The target is the antitoxin SocA-like Panacea domain-containing protein from Gammaproteobacteria.

Target sequence: MENVIINVIKYILSAYPYKEELSASRLTKMLYLTDWKNAIEHDTQLSQTVWHFNHYGPYVDDFVDMARKDKDINVVNTKTMFGGNKQLFKLSDKNSGKIDLSDELKVIVDFVINATKDKNYDDFIKLVYSTYPVISSSKYSNLDLVSKAREYKSQLNAR

Starting minibinder sequence: MSEEDKEAVKKTRKALLEGGLGPLLVVPLGVEVPKQLRPVAEKIKKAKDPDEFRELIKEFFNKVESLEQ

Predicted complex (target, then binder):
Amino acid sequence: MENVIINVIKYILSAYPYKEELSASRLTKMLYLTDWKNAIEHDTQLSQTVWHFNHYGPYVDDFVDMARKDKDINVVNTKTMFGGNKQLFKLSDKNSGKIDLSDELKVIVDFVINATKDKNYDDFIKLVYSTYPVISSSKYSNLDLVSKAREYKSQLNAR
Amino acid sequence: MSEEDKEAVKKTRKALLEGGLGPLLVVPLGVEVPKQLRPVAEKIKKAKDPDEFRELIKEFFNKVESLEQ
């Protein structure tokens, strides 16, 4: 459901401690990790969007495009410490208390935030690349997270 | 394997299931890497080539599965 995805994004923007790290790429990968963990725990994806394994790993445009259109999310163009251009996503302050997300999903997103918040870019990307859907799929294929979650649990729950 | 080794592998499998985020999350969950997996874990930390990294992650998963047989 589109409302679930936008509320997960808003929750990340609110709860992630290092606001200056929330680029399109980091958000997309954190949403992938959330969707993957949800597939493991609940046998479903958060939306019908199909993840694609591209050159940069699991990828969709849909979620950050949704964020760019949302009235409560600001996109800030800025520079890295080394002068490169980046686009940051930030939640409007007046909406920080209006995020409609179940307690169960907040637990999943909090887990992803805690797993990623202290990783530099290289370690963050390695974490994403080490997930079962990425290692068990061909590059440039679609990632069926529900099917991969079933494979993963079958492999690890044996005895 | 010793009972200590079997318990370490069990904890690793549990961390992989609960984390879902692959072998690199096992250490942050406080699970000490079993001694049988340490050589491949060290190679994973040092890997710079993306294809090598993926193969090492596969090796890690395969070893976890085989050690639990």

Every structure and outcome here comes from a computational prediction, not from an assay.

## Step 1: F53T + E65H

What does F53T + E65H in the binder do to predicted affinity? It leaves it about the same. In helix 4, binder F53 lies against target K126, Y129 and S130, while the smaller threonine reaches only K126. Binder E65 only grazes target Q155, and histidine finds no steady partner. New contacts elsewhere, including binder R54 against target V134, may offset the loss. The starting design remains the current lead.

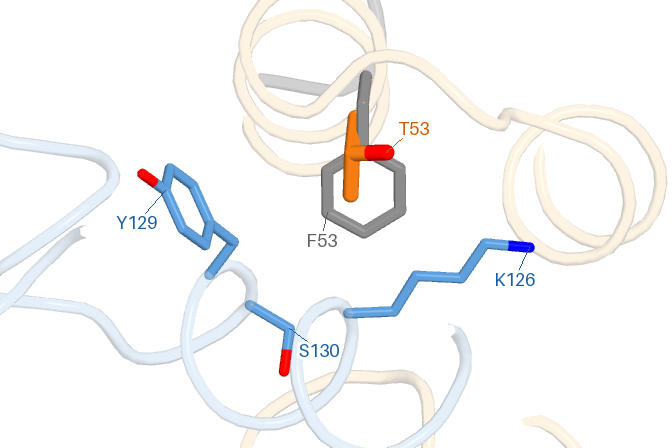
F53T beside target K126, Y129 and S130, with the old side chain gray, the new one orange and target residues blue. Each close-up shows one of several predicted models, with close polar atoms joined by dashes; a bond that most other predictions lack is treated as absent in the text.

## Step 2: K45R + E68R

Is predicted binding worse or better with K45R + E68R? Neither, so both are dropped. Binder position 45, in helix 3, only brushes target K126 with either side chain. Near the binder's C-terminus, R68 rests on target A158 and hydrogen-bonds to its backbone, where glutamate has no lasting contact. A link between two chain ends may be too mobile to add much.

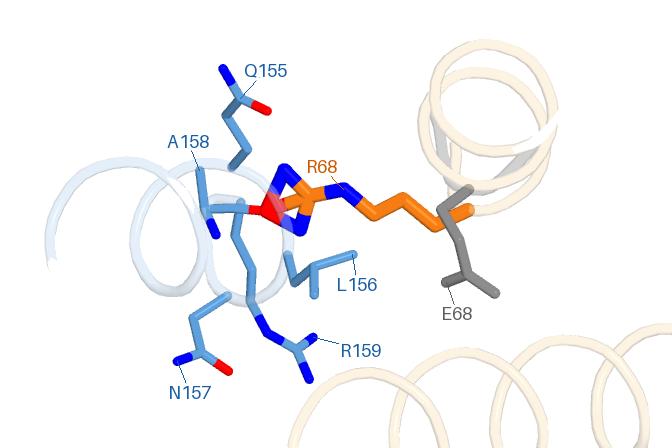
E68R near target Q155 through R159.

## Step 3: D51K

Is modelled binding gained or reduced with D51K? It is essentially unchanged, and the current lead stays. Binder D51, in helix 4, forms a salt bridge with target K139. Lysine gives that up and makes no stable contact, which suggests the bridge is worth little, as is common for charge pairs exposed to water.

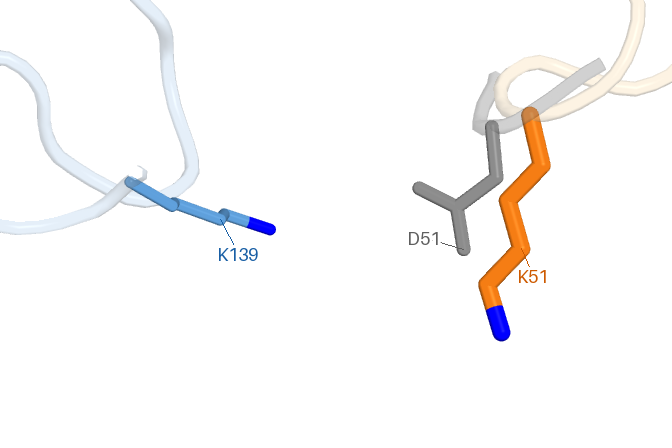
D51K with target K139.

## Step 4: L17Q + F53Y

Is L17Q + F53Y expected to improve binding, or to be a liability? Neither, and the pair is set aside. In helix 1, binder L17 leans on target K153 and L156. Glutamine loses the first but hydrogen-bonds to target N157 and the L156 backbone, plausibly an even trade. Binder Y53 keeps the ring's contacts with target K126 and Y129, though not S130.

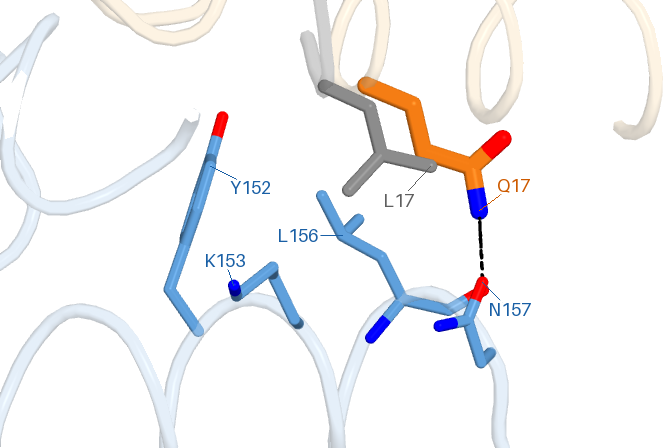
L17Q among target Y152, K153, L156 and N157.

## Step 5: E65V

Up, down or flat: predicted binding after E65V? Up by a wide margin, and this variant becomes the current lead. Where glutamate hardly reaches target Q155, valine settles against it. One turn away on helix 4, binder F61 adds contacts with target Y132 and Q155, although binder L21 and K58 lose some packing. A compact nonpolar side chain may help this end of the helix sit closer.

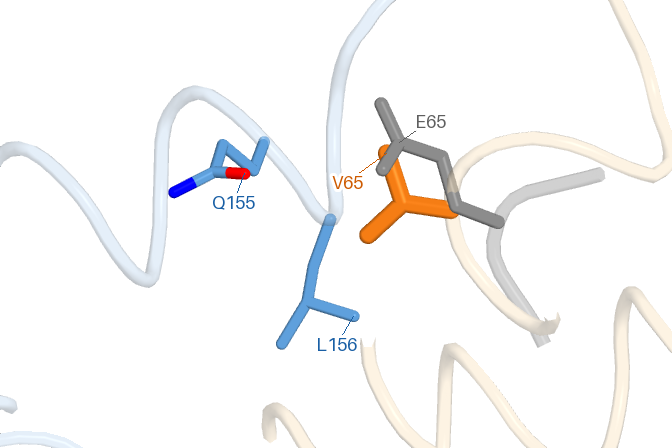
E65V beside target Q155 and L156.

## Step 6: G19T + K58R

Should G19T + K58R count as a gain-of-binding variant? Yes, it is predicted to bind better, and both substitutions are carried forward. In helix 1, binder G19 offers a backbone hydrogen bond to target K37, whereas threonine lies against target F111. In helix 4, binder K58 only skims target I135, while arginine presses against it and hydrogen-bonds to its backbone. Either could explain the gain, since they arrive together.

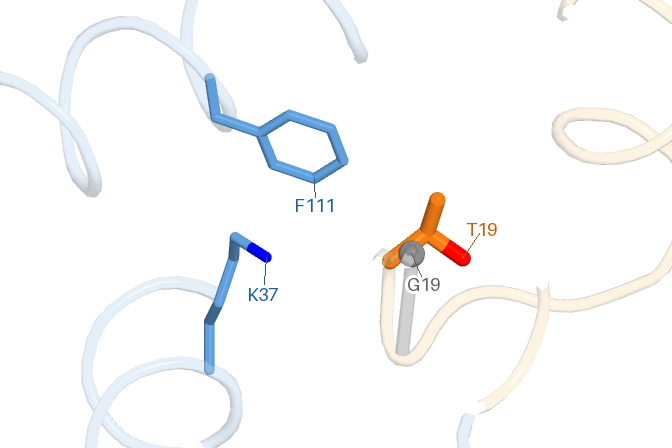
G19T with target K37 and F111.

## Step 7: T19I + F53R

What does T19I + F53R do to computed affinity? It reduces it, so the current lead stands. Binder I19 makes a backbone hydrogen bond to target K37 but lacks threonine's contact with F111. Binder R53 lets go of target Y129 and S130 and puts a positive charge close to K126. Repulsion is a plausible cause, but the change at position 19 may share the blame.

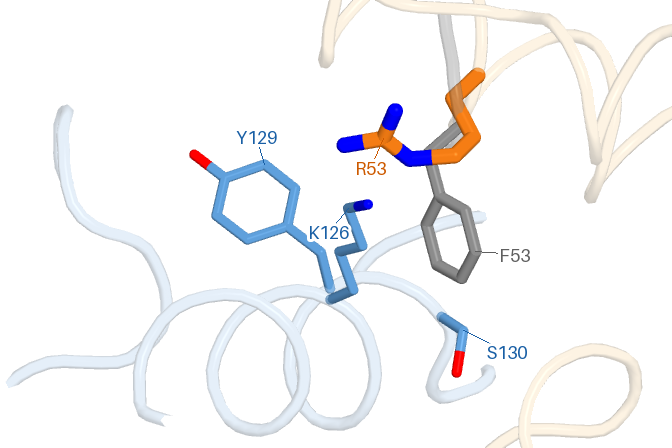
F53R beside target K126, Y129 and S130.

## Step 8: F53M + I57S

Is modelled binding worse or better with F53M + I57S? Better, and both join the current lead. Binder M53 keeps target K126 and S130 but loses Y129. A turn along helix 4, binder S57 keeps target S130 but loses I135, while binder P50 picks up target I125. The contacts do not readily explain the gain, though slimmer side chains may let the helix seat more comfortably.

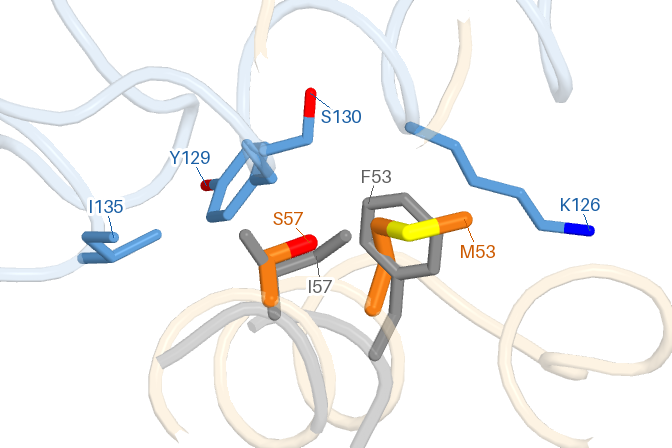
F53M + I57S with target K126, Y129, S130 and I135.

## Step 9: P28E

Is binding gained or reduced with P28E? Gained, according to the prediction, and the substitution is kept. Binder P28, in helix 2, has no regular partner on the target, whereas glutamate forms a salt bridge with target K119. That charge pair is a likely contributor, and removing a proline may also steady the helix. Nearby, binder P23 now meets target S130.

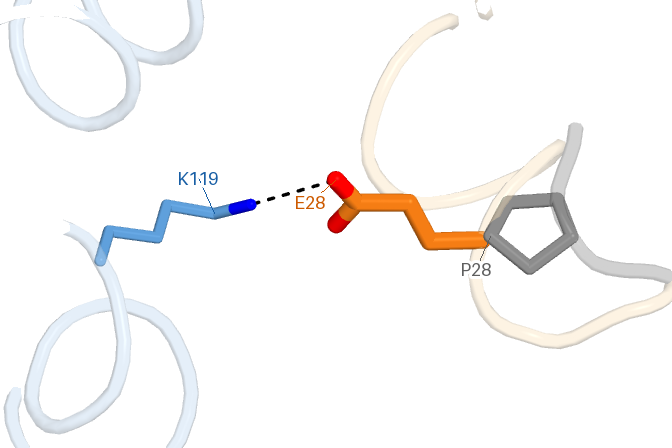
P28E with target K119.

## Step 10: D51P

Does D51P improve predicted binding, or is it a liability? It is neutral and is not kept. Proline removes the salt bridge to target K139 and makes no steady contact. Binder R54 also leaves that lysine, losing both some packing and a like-charge encounter. As with D51K, the bridge appears dispensable.

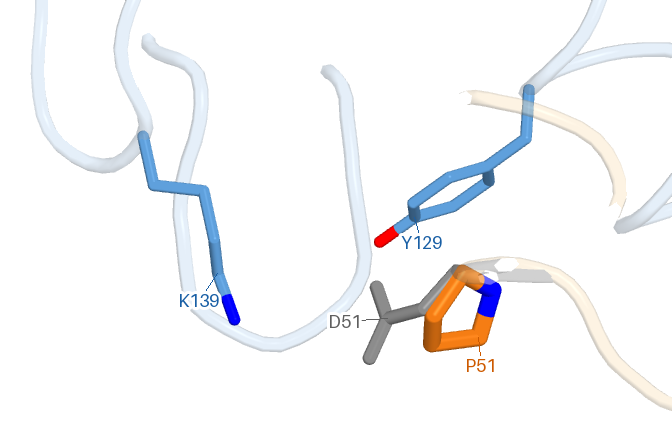
D51P near target Y129 and K139.

## Step 11: R58L

Is computed binding up, down or flat after R58L? Flat, so the current lead retains arginine. Leucine still rests against target I135 but cannot hydrogen-bond to its backbone. That bond therefore seems unnecessary here, which cautions against crediting it for the result of step 6.

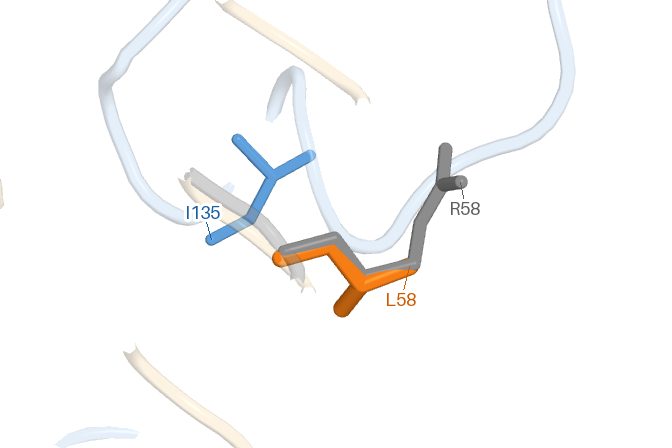
R58L beside target I135.

## Step 12: L17E + D49E

Should L17E + D49E be considered a gain-of-binding variant? No, predicted binding is about level, and neither is retained. Binder E17 stays against target K153 and exchanges leucine's contact with L156 for a hydrogen bond to N157, resembling the trade in step 4. Binder position 49, in a loop, scarcely reaches target K126 with either acid.

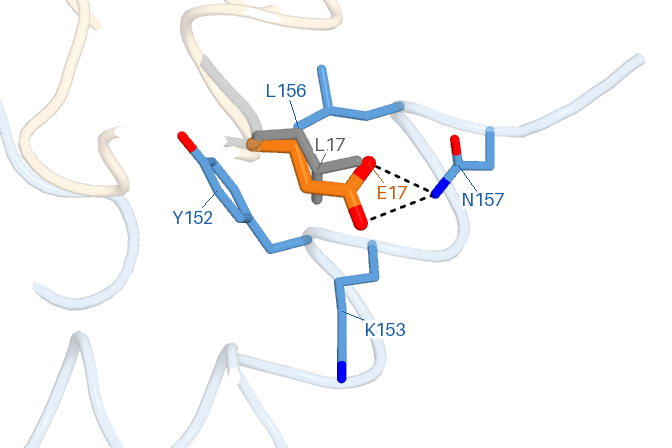
L17E among target Y152, K153, L156 and N157.

## Step 13: P50I

What is P50I expected to do to affinity? Very little, and proline stays. At the start of helix 4, binder P50 sits against target I125 and Y129. Isoleucine keeps both and adds target K126, while binder R54 loses its packing against target K139. Either nonpolar side chain seems to cover this patch adequately.

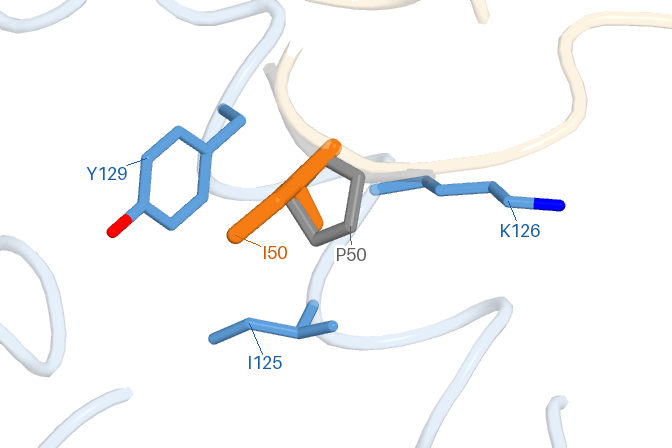
P50I with target I125, K126 and Y129.

## Step 14: L25M + F61W

Is predicted binding worse or better with L25M + F61W? Neither, so the current lead is unchanged. In helix 2, methionine shifts binder position 25 from target F111 to A115. Binder W61 covers the same target residues as phenylalanine (Y132, I135, Y152, Q155 and L156) and adds a hydrogen bond to Q155. Such a bond may gain little because it replaces bonds to water.

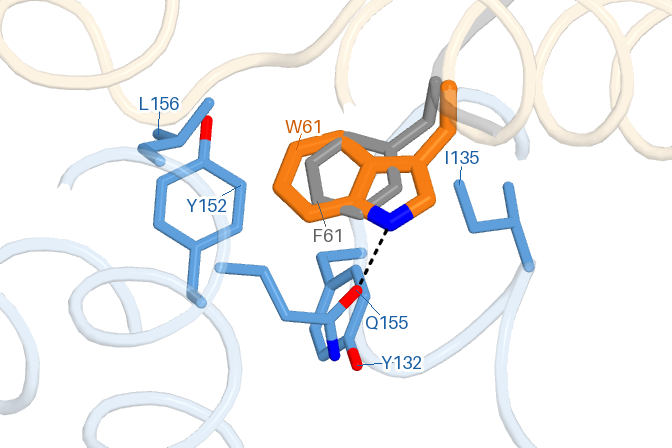
F61W among target Y132, I135, Y152, Q155 and L156.

## Step 15: G22Y + S57Y

Is modelled binding gained or reduced with G22Y + S57Y? Sharply reduced, and the pair is discarded. Neither tyrosine finds a new partner: binder Y22, in a loop, only grazes target S130, and Y57 rests on S130 as serine does. Meanwhile, binder L21 loses its backbone hydrogen bond to that residue, and binder L24 and M53 lose packing. The rings may crowd this spot, or the loop may need glycine's flexibility.

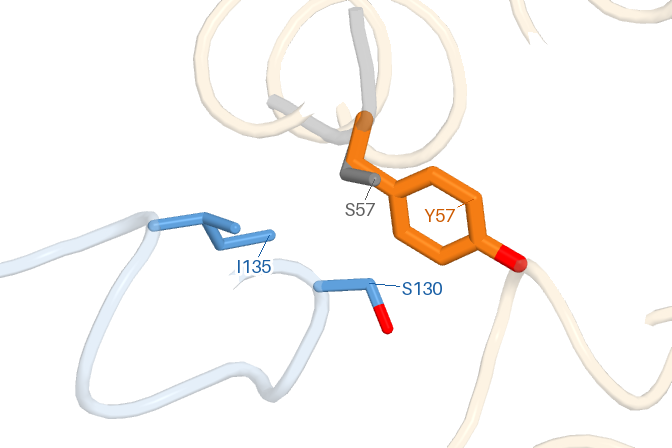
S57Y beside target S130 and I135.

## Step 16: R13Y

Does R13Y help or hurt computed binding? It does neither appreciably and is left behind. In helix 1, binder R13 lies against target L156, and tyrosine extends that contact to target R159. The hydrogen bonding to target S130 also passes from binder L21 to L24 and S57, with no evident net benefit.

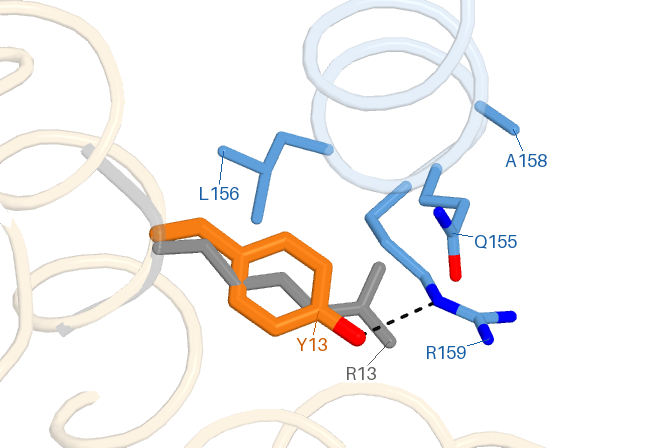
R13Y near target Q155, L156, A158 and R159.

## Step 17: L21Y + S57Q

Up, down or flat: predicted binding after L21Y + S57Q? Far down, so the current lead holds. Binder L21, in the loop after helix 1, nestles against target L33 and F111. Tyrosine adds target W36, K37, A115 and L127 and a hydrogen bond to the L33 backbone, while binder Q57 adds target I135. Yet binder P23, L24 and P50 each lose a contact, suggesting that one or both larger side chains push the surrounding interface out of place.

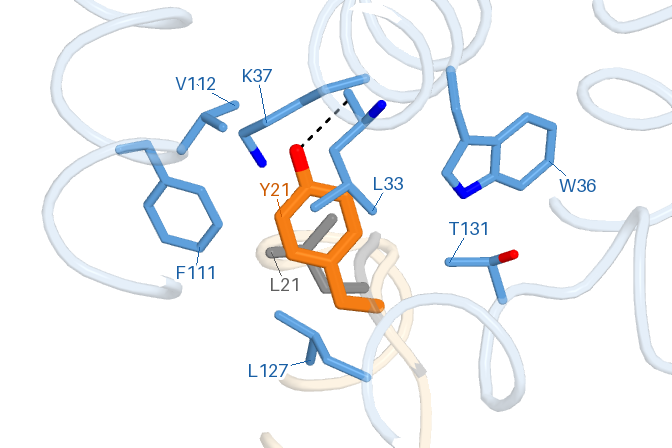
L21Y among target L33, W36, K37, F111 and L127.

## Step 18: M53A + S57I

Does M53A + S57I qualify as a gain-of-binding variant? No, it is predicted to lose binding and is dropped. Binder A53 keeps target K126 but lacks methionine's contact with S130. Binder I57 regains target I135, while binder P23 and L24 lose packing. Alanine may be too short, isoleucine too bulky, or both.

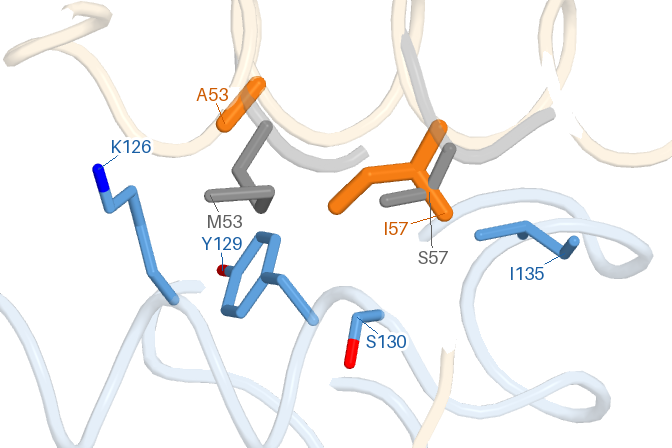
M53A + S57I with target K126, Y129, S130 and I135.

## Step 19: F61V

What does F61V do to predicted affinity? It leaves it roughly where it is, and phenylalanine stays. Valine keeps target I135 but gives up Y132, Y152, Q155 and L156. The contacts do not explain why so much packing can go at so little cost.

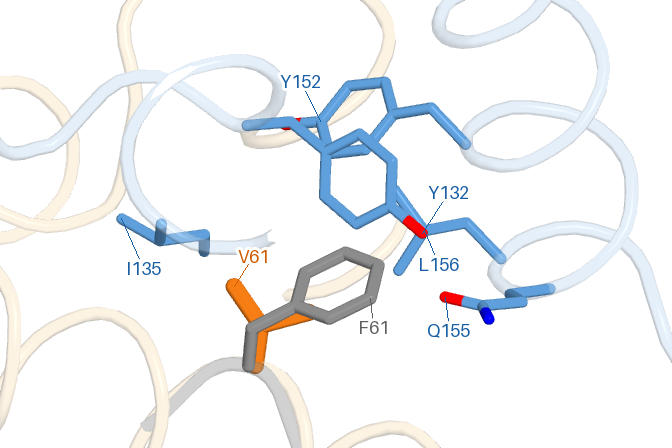
F61V among target Y132, I135, Y152, Q155 and L156.

## What this target wants

The best design carries G19T + P28E + F53M + I57S + K58R + E65V and is predicted to bind far better than the start.

Its sequence: MSEEDKEAVKKTRKALLETGLGPLLVVELGVEVPKQLRPVAEKIKKAKDPDEMRELSREFFNKVVSLEQ

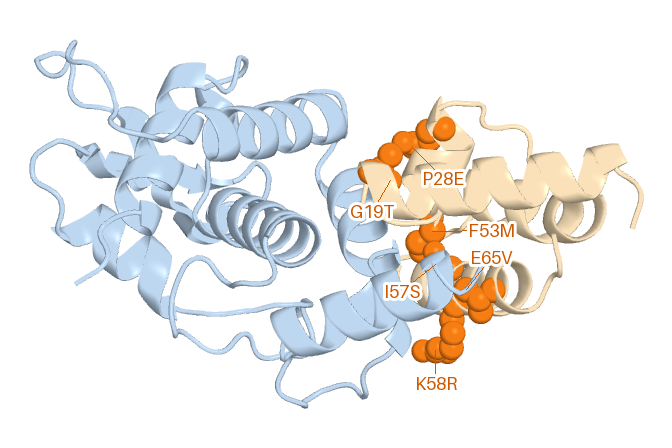
The final complex, with the target pale blue, the binder pale orange and side chains that differ from the start as orange spheres.

Two parts of the binder carry most of the modelled interface. Helix 1 meets target K153 and L156, then leads into a loop and helix 2, placing T19, L21 and L25 against target F111. Helix 4 runs across target K126, Y129, S130 and I135 to Q155.

The predictions most clearly favor a compact nonpolar valine at binder position 65, against target Q155, and a glutamate at 28, paired with target K119. On the evidence of paired substitutions, they also favor threonine at 19, arginine or leucine at 58 to reach target I135, and methionine at 53 together with a small serine at 57. Binder positions 13, 17, 50, 51 and 61 tolerate the replacements tried.

The predictions disfavor designs with added bulk at binder positions 21, 22 and 57, or with arginine or alanine at 53, though none of these is tested alone. Around target S130, they appear to reward a close, uncrowded fit over extra contacts.